# Recognition of an LC3C-like protein by an antibody Fv

The target is microtubule-associated proteins 1A/1B light chain 3C-like from Batoidea (rays), a member of the LC3 family of autophagy proteins.

Target sequence: MAVVHRGQAQRFKHRKPFAARKGESTLIRSKYPQKVPVIVERYPGEVYLSSLERTKYLVPQDVIMGHFNAIIRSRLALTSSQTIYLVVKNRSLTNMSVTIGEVDQEFKDSDGFLYISYASQEMFGAS

Starting Fv: VH: EVQLVESGGGLVQPGGSLRLSCAASGFTLDVDLIVWVRQAPGKGLEWVAFIEGIFNDIYYADTMKGRFTISRDNSKNTLYLQMNSLRAEDTAVYYCTRLDYDLNLFYVWGQGTLVTVSS VL: DIQMTQSPSSLSASVGDRVTITCSASSSINYAYWYQQKPGKSPKPWIYRTSNLASGVPSRFSGSGSGTDFTLTISSLQPEDFATYYCQHKSDDSLTFGQGTKVEIK

Structure prediction before any mutation:
């Protein structure tokens, strides 16, 4: 059953077939070899943080993850007391000095996009 | 200079069709988010459809699905809105507008094109 | 969809008055955006990311809010401020405008 949610974003992989995603990422990477096409979505089950206004980014390869984290925090309108975790393939990124290009090289999806999730302290930091 | 110019509006009977154009200059459509927004006489702003540039993602307002199709021709730097099965309530000024990704703001608006649906 | 509800629908005020327009979201949003529209004209960007003035907007305008409740304030209303003001929110797959607040000068 397809759930129709007016005004709610479906996950990128769910709403686009693999062949389309692969074709698009191939074209993007050809046109912009110094950038990484990144899909940024809420961590599955996240209920404390809102959705981003825009989930698709074309990020220069040399941007460090600390800077990218700050960009995502700003787009979420987070205060200094709020913590988020950036998650790639279910693992929290702990080294904020690596570049988006280095993360892409290790974690790029088979469809050619880099997928990053964000999670609240309440969701990811709970034990 | 960044500009958007809409065209193709006019008078059409209910059930008819029109194709609106939005010509872009000063930027390329393949990297930006462009939206069709309409405004019925004396009413507020209502989004119709948008396309996310390089990612080629297309979204429609629920009330427009199945009747309206957004498309673009990057070689002509032009966005289109194909409107089918037009109804009286589709009477409106149709604008195209561009998202400024740095500000996350619809900064550039066209002048609008009027579509009148009446018998 | 997140609905954006503006209040009041219209208001009439004198030059020099402080005017406040509110916008309530049906659920929490990160930022609200505001547009000014004069009769017969396209909308103009006015306030972005809740509190930042777009280019050319006079400093008598301000924006504030968080969560579900957002405001646009004119500290001292001027004749050129006669317009309709719309709040707006975008999600990844949709847009929502408030219904508009018409500001009239007495």
């Amino acid at each position: 059953m397809a759930v129709v949610h007016r005004g709610q974003a479906q996950r990128f992989k769910h709403r686009k077939p693999f062949a389309a995603r692969k074709g698009e990422s191939t074209l993007i990477r050809s046109k912009y070899p110094q950038k990484v096409p990144v899909i940024v979505e809420r961590y599955p089950g996240e209920v404390y943080l809102s959705s981003l206004e825009r989930t698709k980014y074309l990020v220069p390869q040399d941007v460090i993850m600390g800077h990218f984290n700050a960009i995502i925090r700003s787009r979420l309108a987070l205060t200094s007391s709020q913590t988020i975790y950036l998650v790639v393939k279910n693992r929290s990124l702990t080294n904020m000095s690596v570049t988006i290009g280095e993360v892409d090289q290790e974690f790029k999806d088979s469809d050619g996009f880099l997928y990053i999730s964000y999670a609240s302290q309440e969701m990811f930091g709970a034990s | 200079e960044v500009q958007l110019v809409e065209s193709g509006g006019g008078l059409v009977q209910p059930g008819g069709s029109l194709r609106l154009s939005c010509a872009a200059s000063g930027f390329t459509l393949d990297v930006d988010l462009i939206v069709w927004v309409r405004q019925a006489p004396g009413k507020g702003l209502e989004w119709v459809a948008f396309i996310e540039g390089i990612f080629n993602d297309i979204y429609y307002a629920d009330t427009m699905k199945g009747r309206f199709t957004i498309s673009r021709d990057n070689s002509k730097n032009t966005l289109y809105l194909q409107m089918n099965s037009l109804r009286a309530e589709d009477t409106a000024v149709y604008y195209c507008t561009r998202l400024d990704y740095d500000l996350n703001l619809f900064y550039v608006w066209g002048q609008g094109t009027l579509v009148t649906v009446s018998s | 969809d997140i609905q954006m509800t503006q209040s009041p629908s219209s208001l009439s005020a004198s030059v020099g008055d402080r005017v406040t327009i509110t916008c309530s979201a049906s659920s929490s949003i990160n930022y609200a955006y505001w547009y000014q529209q004069k009769p017969g004209k396209s909308p103009k960007p006015w306030i972005y990311r809740t509190s930042n003035l777009a280019s050319g907007v006079p400093s008598r305008f301000s924006g504030s809010g968080s969560g579900t409740d957002f405001t646009l304030t004119i500290s001292s209303l001027q004749p050129e401020d006669f317009a309709t003001y719309y709040c707006q929110h975008k999600s990844d797959d949709s847009l929502t405008f408030g219904q508009g607040t018409k500001v009239e000068i007495k």

Every structure and outcome here is a computed prediction, and none rests on a binding measurement. Numbering is sequential along each chain, and "heavy-chain" and "light-chain" always refer to the antibody.

The site surrounds the target strand K56–L58. It includes a hydrophobic patch (I28, P37, Y57, L58, F113), basic residues (R15, K16, K31, R54, K56, R75) and the acidic E24 and E53. Each variant is built on and compared with the template, the best design so far, which is initially the starting Fv.

## Variant 1

Heavy-chain F55D is paired with light-chain Y31T. F55, in CDR-H2, rests against target I28, K56, Y57 and F113, and its backbone hydrogen-bonds to K16. Y31, in CDR-L1, lies against target R75 and A77 and bonds to the S74 backbone.

Computed binding goes down sharply, and no reliable complex emerges. Placing a charge in the hydrophobic patch is a plausible cause, though losing the tyrosine may also matter.

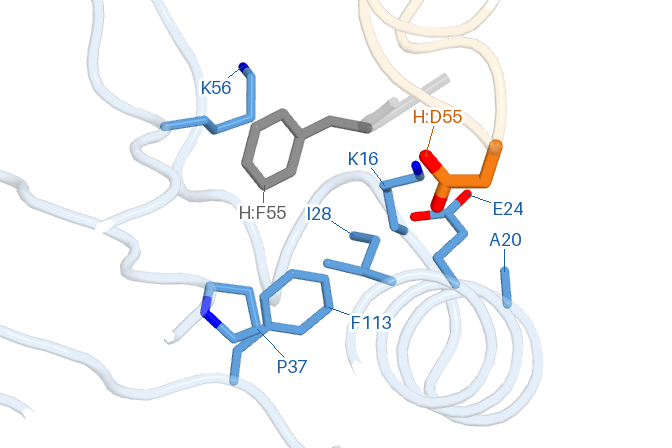
Heavy-chain F55D laid onto the template pose near target I28, K56 and F113, with the old side chain gray, the new one orange and target residues blue. Throughout, dashed lines are the polar contacts of just the one model drawn; only those that persist from model to model count as bonds in the text.

## Variant 2

Heavy-chain F55W accompanies light-chain Y31G/S91Y/S94V. F55 occupies the hydrophobic patch and Y31 meets target S74, R75 and A77. In CDR-L3, S91 grazes target E53 and S94 has no lasting contact.

The combination is computed to be unfavorable. W55 covers the patch and Y91 meets target S51–E53, but G31 only brushes E53 and V94 stays unengaged. The pose shifts, breaking heavy-chain salt bridges from D30 to target K31 and from E52 to target K56. The patch appears to admit a larger ring, although its individual effect is unresolved.

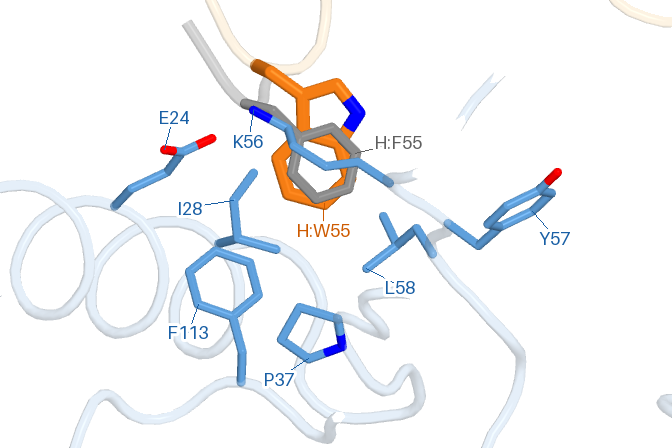
Heavy-chain F55W among target I28, P37, Y57, L58 and F113.

## Variant 3

Heavy-chain F55E replaces the ring in the hydrophobic patch, while light-chain D93T alters a CDR-L3 residue touching target A9.

The pair is computed to be strongly unfavorable, and the Fv cannot be placed with confidence. Glutamate reaches farther than aspartate but is probably just as hard to bury among nonpolar groups.

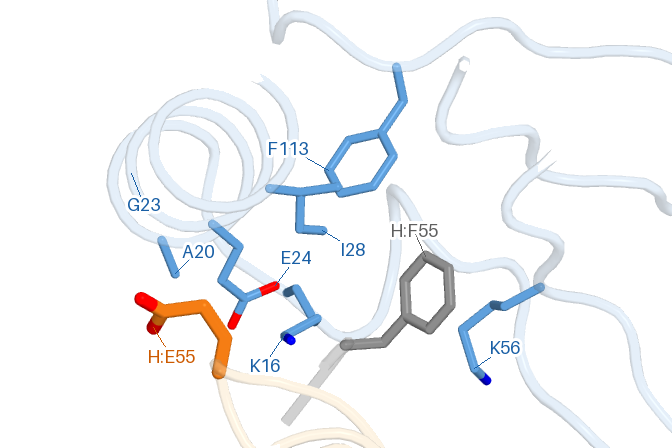
Heavy-chain F55E overlaid on the template pose, with target E24, I28, K56 and F113.

## Variant 4

Heavy-chain F55H alone puts an imidazole in place of the phenyl ring contacting target I28, K56, Y57 and F113.

Computed binding falls steeply, leaving no dependable pose. This isolates position 55 and suggests that aromaticity is insufficient: histidine is smaller and more polar than phenylalanine, and so costs more to remove from water.

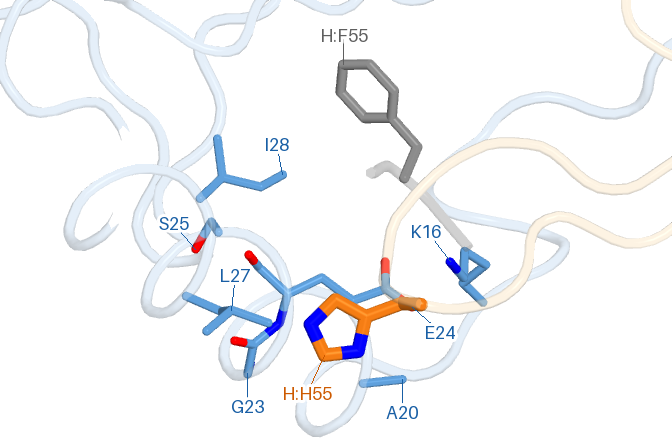
Heavy-chain F55H on the template pose, beside target K16, E24, L27 and I28.

## Variant 5

Heavy-chain V31F/F55E joins light-chain Y31V/D93T. Heavy-chain V31, in CDR-H1, skims target Y32, and F55 sits in the patch. Light-chain Y31 contacts target S74, R75 and A77, and D93 touches target A9.

The set is computed to be highly unfavorable, with no trustworthy geometry. Another polar residue at position 55 could account for this, so little can be inferred about the accompanying changes.

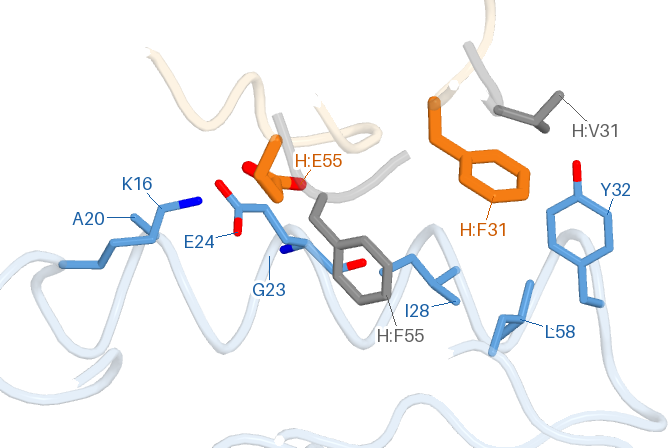
Heavy-chain V31F/F55E superimposed on the template pose, with target E24, I28, Y32 and L58.

## Variant 6

The changes are heavy-chain D57K/F106P and light-chain D92G/S94T. D57, in CDR-H2, forms salt bridges with target R15, K16 and K56. D92, in CDR-L3, pairs with target K56 and hydrogen-bonds to T55. Neither F106, in CDR-H3, nor S94 touches the target consistently.

Computed binding goes far down, and the complex is no longer well defined. Lysine facing a basic cluster probably brings repulsion, while glycine removes the D92 side chain and proline may distort its loop.

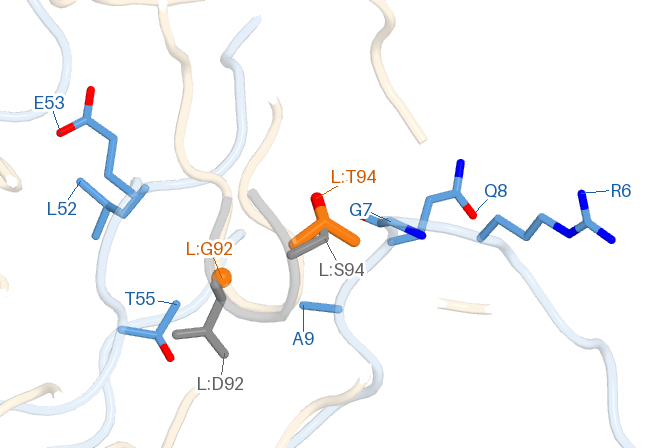
Light-chain D92G/S94T laid onto the template pose, near target A9, L52, E53 and T55.

## Variant 7

Heavy-chain L33D changes a CDR-H1 leucine that has no persistent target contact.

Computed binding goes up greatly, and this variant becomes the template. D33 forms a salt bridge with target R54. Nearby, heavy-chain F55 gains contact with target E24 and L58, while heavy-chain I54 leaves target I28. The gain likely comes from giving the arginine a complementary charge at a previously unused position.

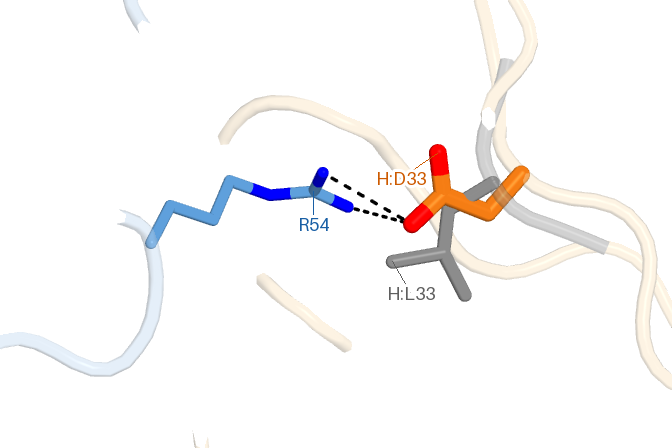
Heavy-chain L33D beside target R54.

## Variant 8

Heavy-chain N104D adds a charge to a CDR-H3 residue that hydrogen-bonds to target E53 and R54.

Computed binding is essentially unchanged, and the template stays. D104 makes salt bridges with target R54 and R75, but the bond to E53 disappears and heavy-chain F55 loses some packing. These gains and losses may cancel.

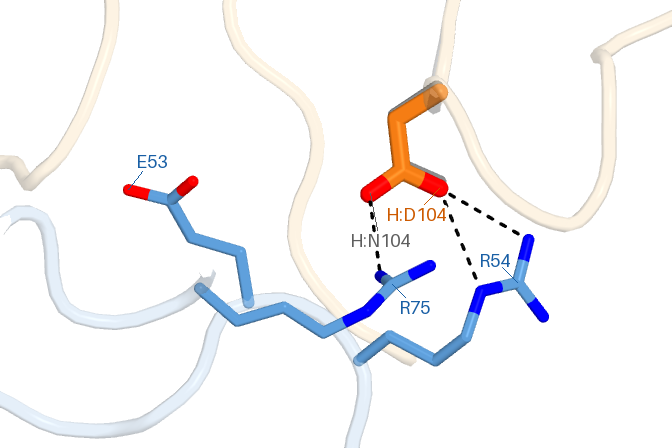
Heavy-chain N104D with target E53, R54 and R75.

## Variant 9

Light-chain K90R replaces a CDR-L3 lysine that bonds to the target E53 backbone and lies near the similarly charged R54.

The change is computed to be neutral and is not kept. R90 leans against target R54 but gives up the backbone bond. Exchanging one cation for another presumably leaves any repulsion in place.

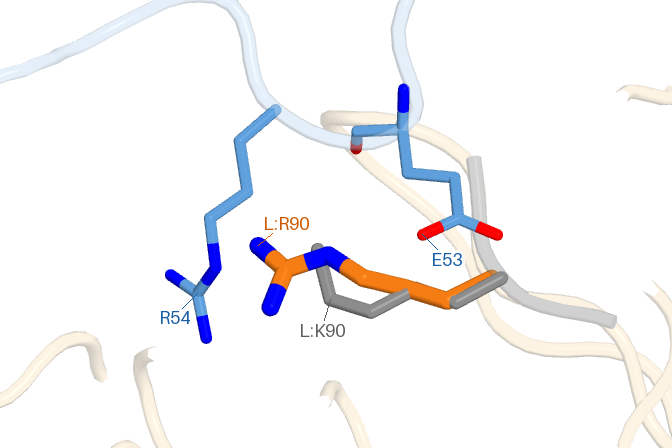
Light-chain K90R next to target E53 and R54.

## Variant 10

Heavy-chain I54V/Y101V/Y107D comes with light-chain L95I. I54, in CDR-H2, touches target L58. Y101, in CDR-H3, lies along target R54, bonds to it through its own backbone, and also bonds to the target backbone at K56 and L58. Y107 (CDR-H3) and L95 (CDR-L3) lack stable contacts.

Together they are computed to be favorable, and all enter the template. V54 reaches both target I28 and L58, V101 keeps the packing against R54 without the hydrogen bonds, and D107 and I95 remain unengaged. The smaller side chains may let the loops settle better, but the contacts do not single out a cause.

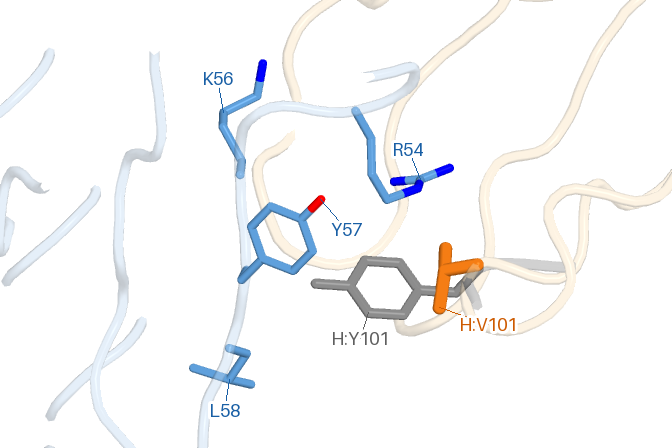
Heavy-chain Y101V alongside target R54, K56, Y57 and L58.

## Variant 11

Light-chain D92L/D93E alters adjacent CDR-L3 aspartates. D92 bonds to the target E53 backbone and to the side chain and backbone of T55, and pairs with K56. D93 now has no regular partner.

Computed binding goes down. L92 lies against target L52–T55 without polar bonds, and E93 only grazes target R15. Nonpolar contact seems a poor substitute for a carboxylate along this polar stretch, although the two changes are not separated.

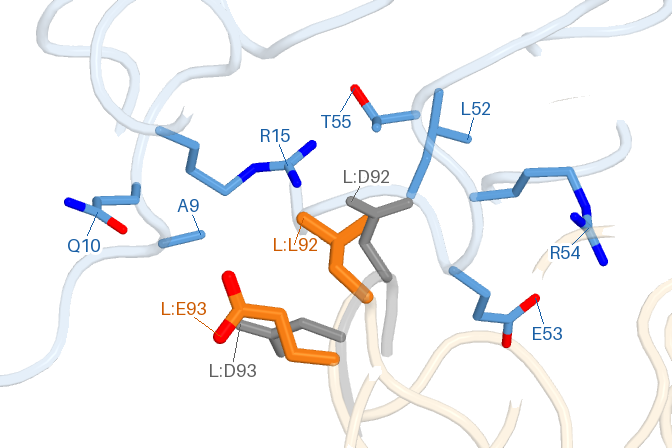
Light-chain D92L/D93E with target R15 and L52–T55.

## Variant 12

Heavy-chain Y59E replaces a CDR-H2 tyrosine that rests on target R15 and hydrogen-bonds to R15 and K56.

This change is computed to be unfavorable. E59 makes only marginal contact with target R15. Although its charge suits the basic cluster, glutamate apparently lacks the reach and flat surface that let tyrosine engage it.

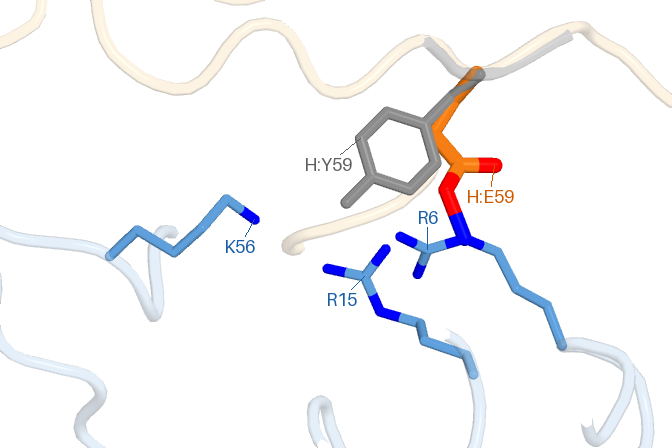
Heavy-chain Y59E near target R6, R15 and K56.

## Variant 13

Heavy-chain V54I restores the original isoleucine where valine touches target I28 and L58.

Computed binding holds about level, so valine remains. I54 retains only the contact with target L58. Either branched side chain appears acceptable, which suggests that the gain in variant 10 owes more to its other changes.

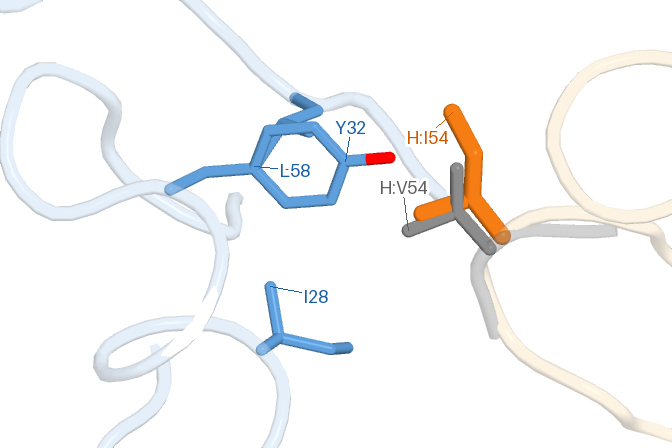
Heavy-chain V54I facing target I28, Y32 and L58.

## Variant 14

Heavy-chain N104D/F106L changes CDR-H3 at two places. N104 hydrogen-bonds to target E53 and R54 and rests against E53, whereas F106 makes no sustained contact.

Computed binding goes up, and both changes pass into the template. D104 bridges target R54 and R75, the heavy-chain V101 backbone gains a bond to R75, and L106 has no steady partner. Because N104D alone is neutral in variant 8, the gain may depend on F106L adjusting the loop or on the changes adopted since.

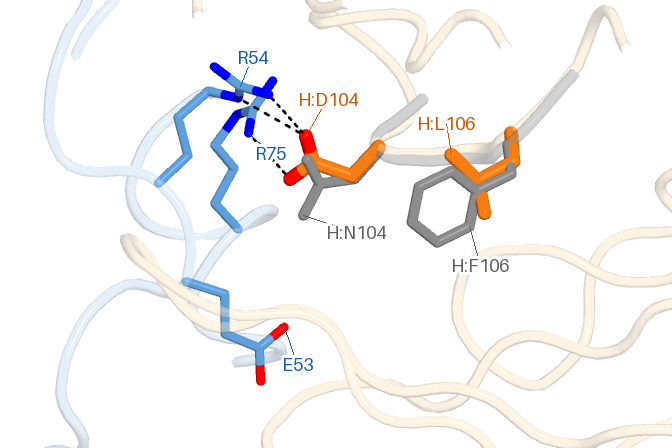
Heavy-chain N104D/F106L with target E53, R54 and R75.

## Variant 15

Heavy-chain D33V/D57E/D102Y/D104E replaces a set of aspartates. D33 pairs with target R54, D57 with target R15, K16 and K56, and D104 with target R54 and R75. The backbone of D102, in CDR-H3, bonds to target R75.

The result is computed to be strongly unfavorable. E57 preserves its salt bridges, but V33 disengages, Y102 scarcely reaches target R75, and E104 pairs with R75 alone. Target R54 thus loses its acidic partners, a likely cause given variant 7.

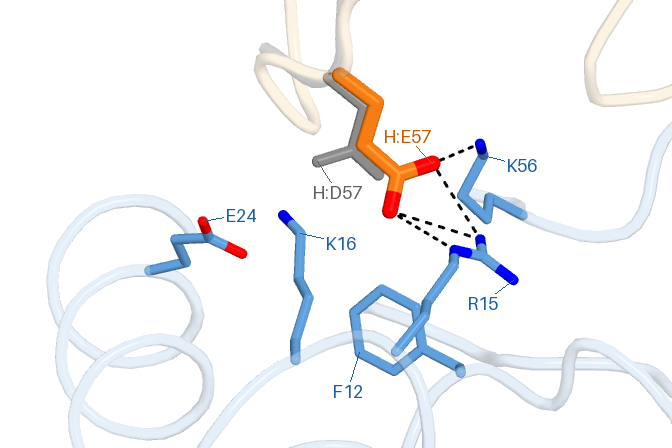
Heavy-chain D57E among target R15, K16, E24 and K56.

## Variant 16

Heavy-chain D33Q/Y59T changes the aspartate paired with target R54 and the tyrosine bonded to target R15 and K56.

Here computed binding goes down. Q33 only brushes target R54, and T59 has no lasting contact. A neutral amide cannot form the salt bridge and threonine is probably too short, so both changes may contribute.

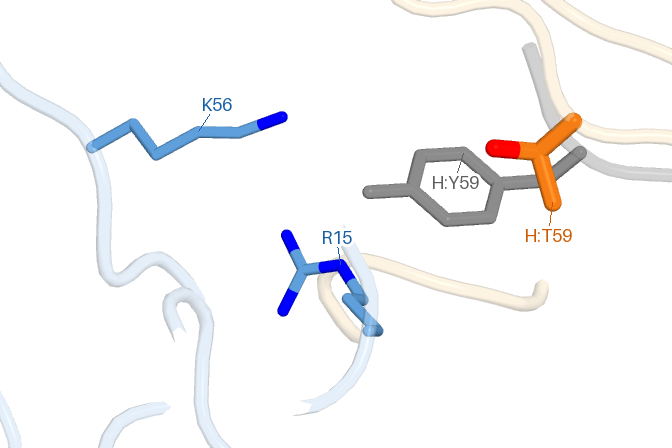
Heavy-chain Y59T opposite target R15 and K56.

## Variant 17

Heavy-chain D57P replaces the carboxylate that engages target R15, K16 and K56 while lying close to E24.

Computed binding drops sharply. P57 makes only glancing contact with target K16 and K56, heavy-chain Y59 loses its hydrogen bonds, and heavy-chain V54 leaves target I28. Proline removes the charge and probably also disturbs the shape of CDR-H2.

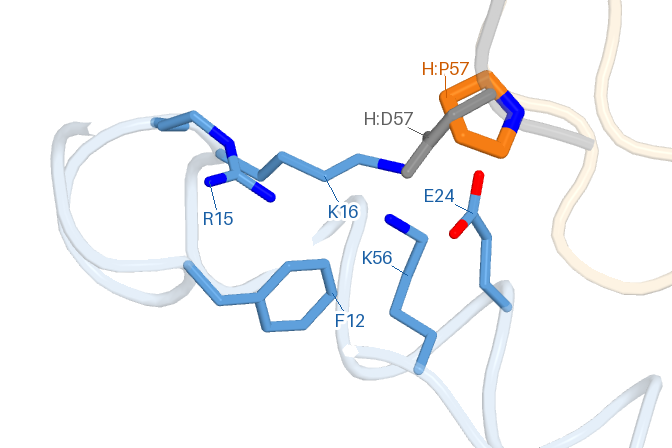
Heavy-chain D57P with target R15, K16, E24 and K56.

## What the target asks of a binder

The best design is variant 14, whose computed binding is far above that of the starting Fv. It carries heavy-chain L33D/I54V/Y101V/N104D/F106L/Y107D and light-chain L95I.

Final Fv: VH: EVQLVESGGGLVQPGGSLRLSCAASGFTLDVDDIVWVRQAPGKGLEWVAFIEGVFNDIYYADTMKGRFTISRDNSKNTLYLQMNSLRAEDTAVYYCTRLDVDLDLLDVWGQGTLVTVSS VL: DIQMTQSPSSLSASVGDRVTITCSASSSINYAYWYQQKPGKSPKPWIYRTSNLASGVPSRFSGSGSGTDFTLTISSLQPEDFATYYCQHKSDDSITFGQGTKVEIK

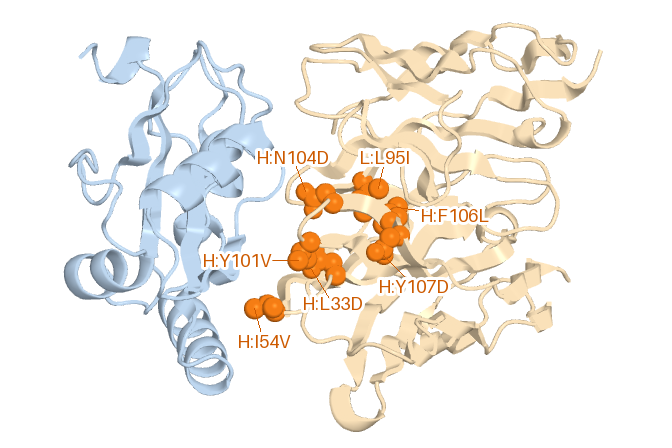
The final complex, with the target pale blue, the Fv pale orange and side chains that differ from the start as orange spheres.

The predictions favor a hydrophobic anchor surrounded by well-placed carboxylates. Heavy-chain F55 supplies the anchor against target I28, P37, Y57, L58 and F113, with valine or isoleucine beside it at position 54. Heavy-chain D57 meets target R15, K16 and K56, supported by the long, flat side chain of heavy-chain Y59.

Heavy-chain D33, opposite target R54, gives the clearest single predicted gain. Heavy-chain D104 extends that network to target R75, though it is favorable only in combination. The favored design also keeps light-chain D92 bonded to target T55 and light-chain Y31 against target R75, neither of which is tested alone.

The predictions argue against polar or charged residues at heavy-chain 55, proline and probably a positive charge at heavy-chain 57, shorter side chains at heavy-chain 59, and leaving target R54 without an acidic partner. Negative charge alone is not enough at this basic site: a carboxylate appears to help only where it can reach its partner.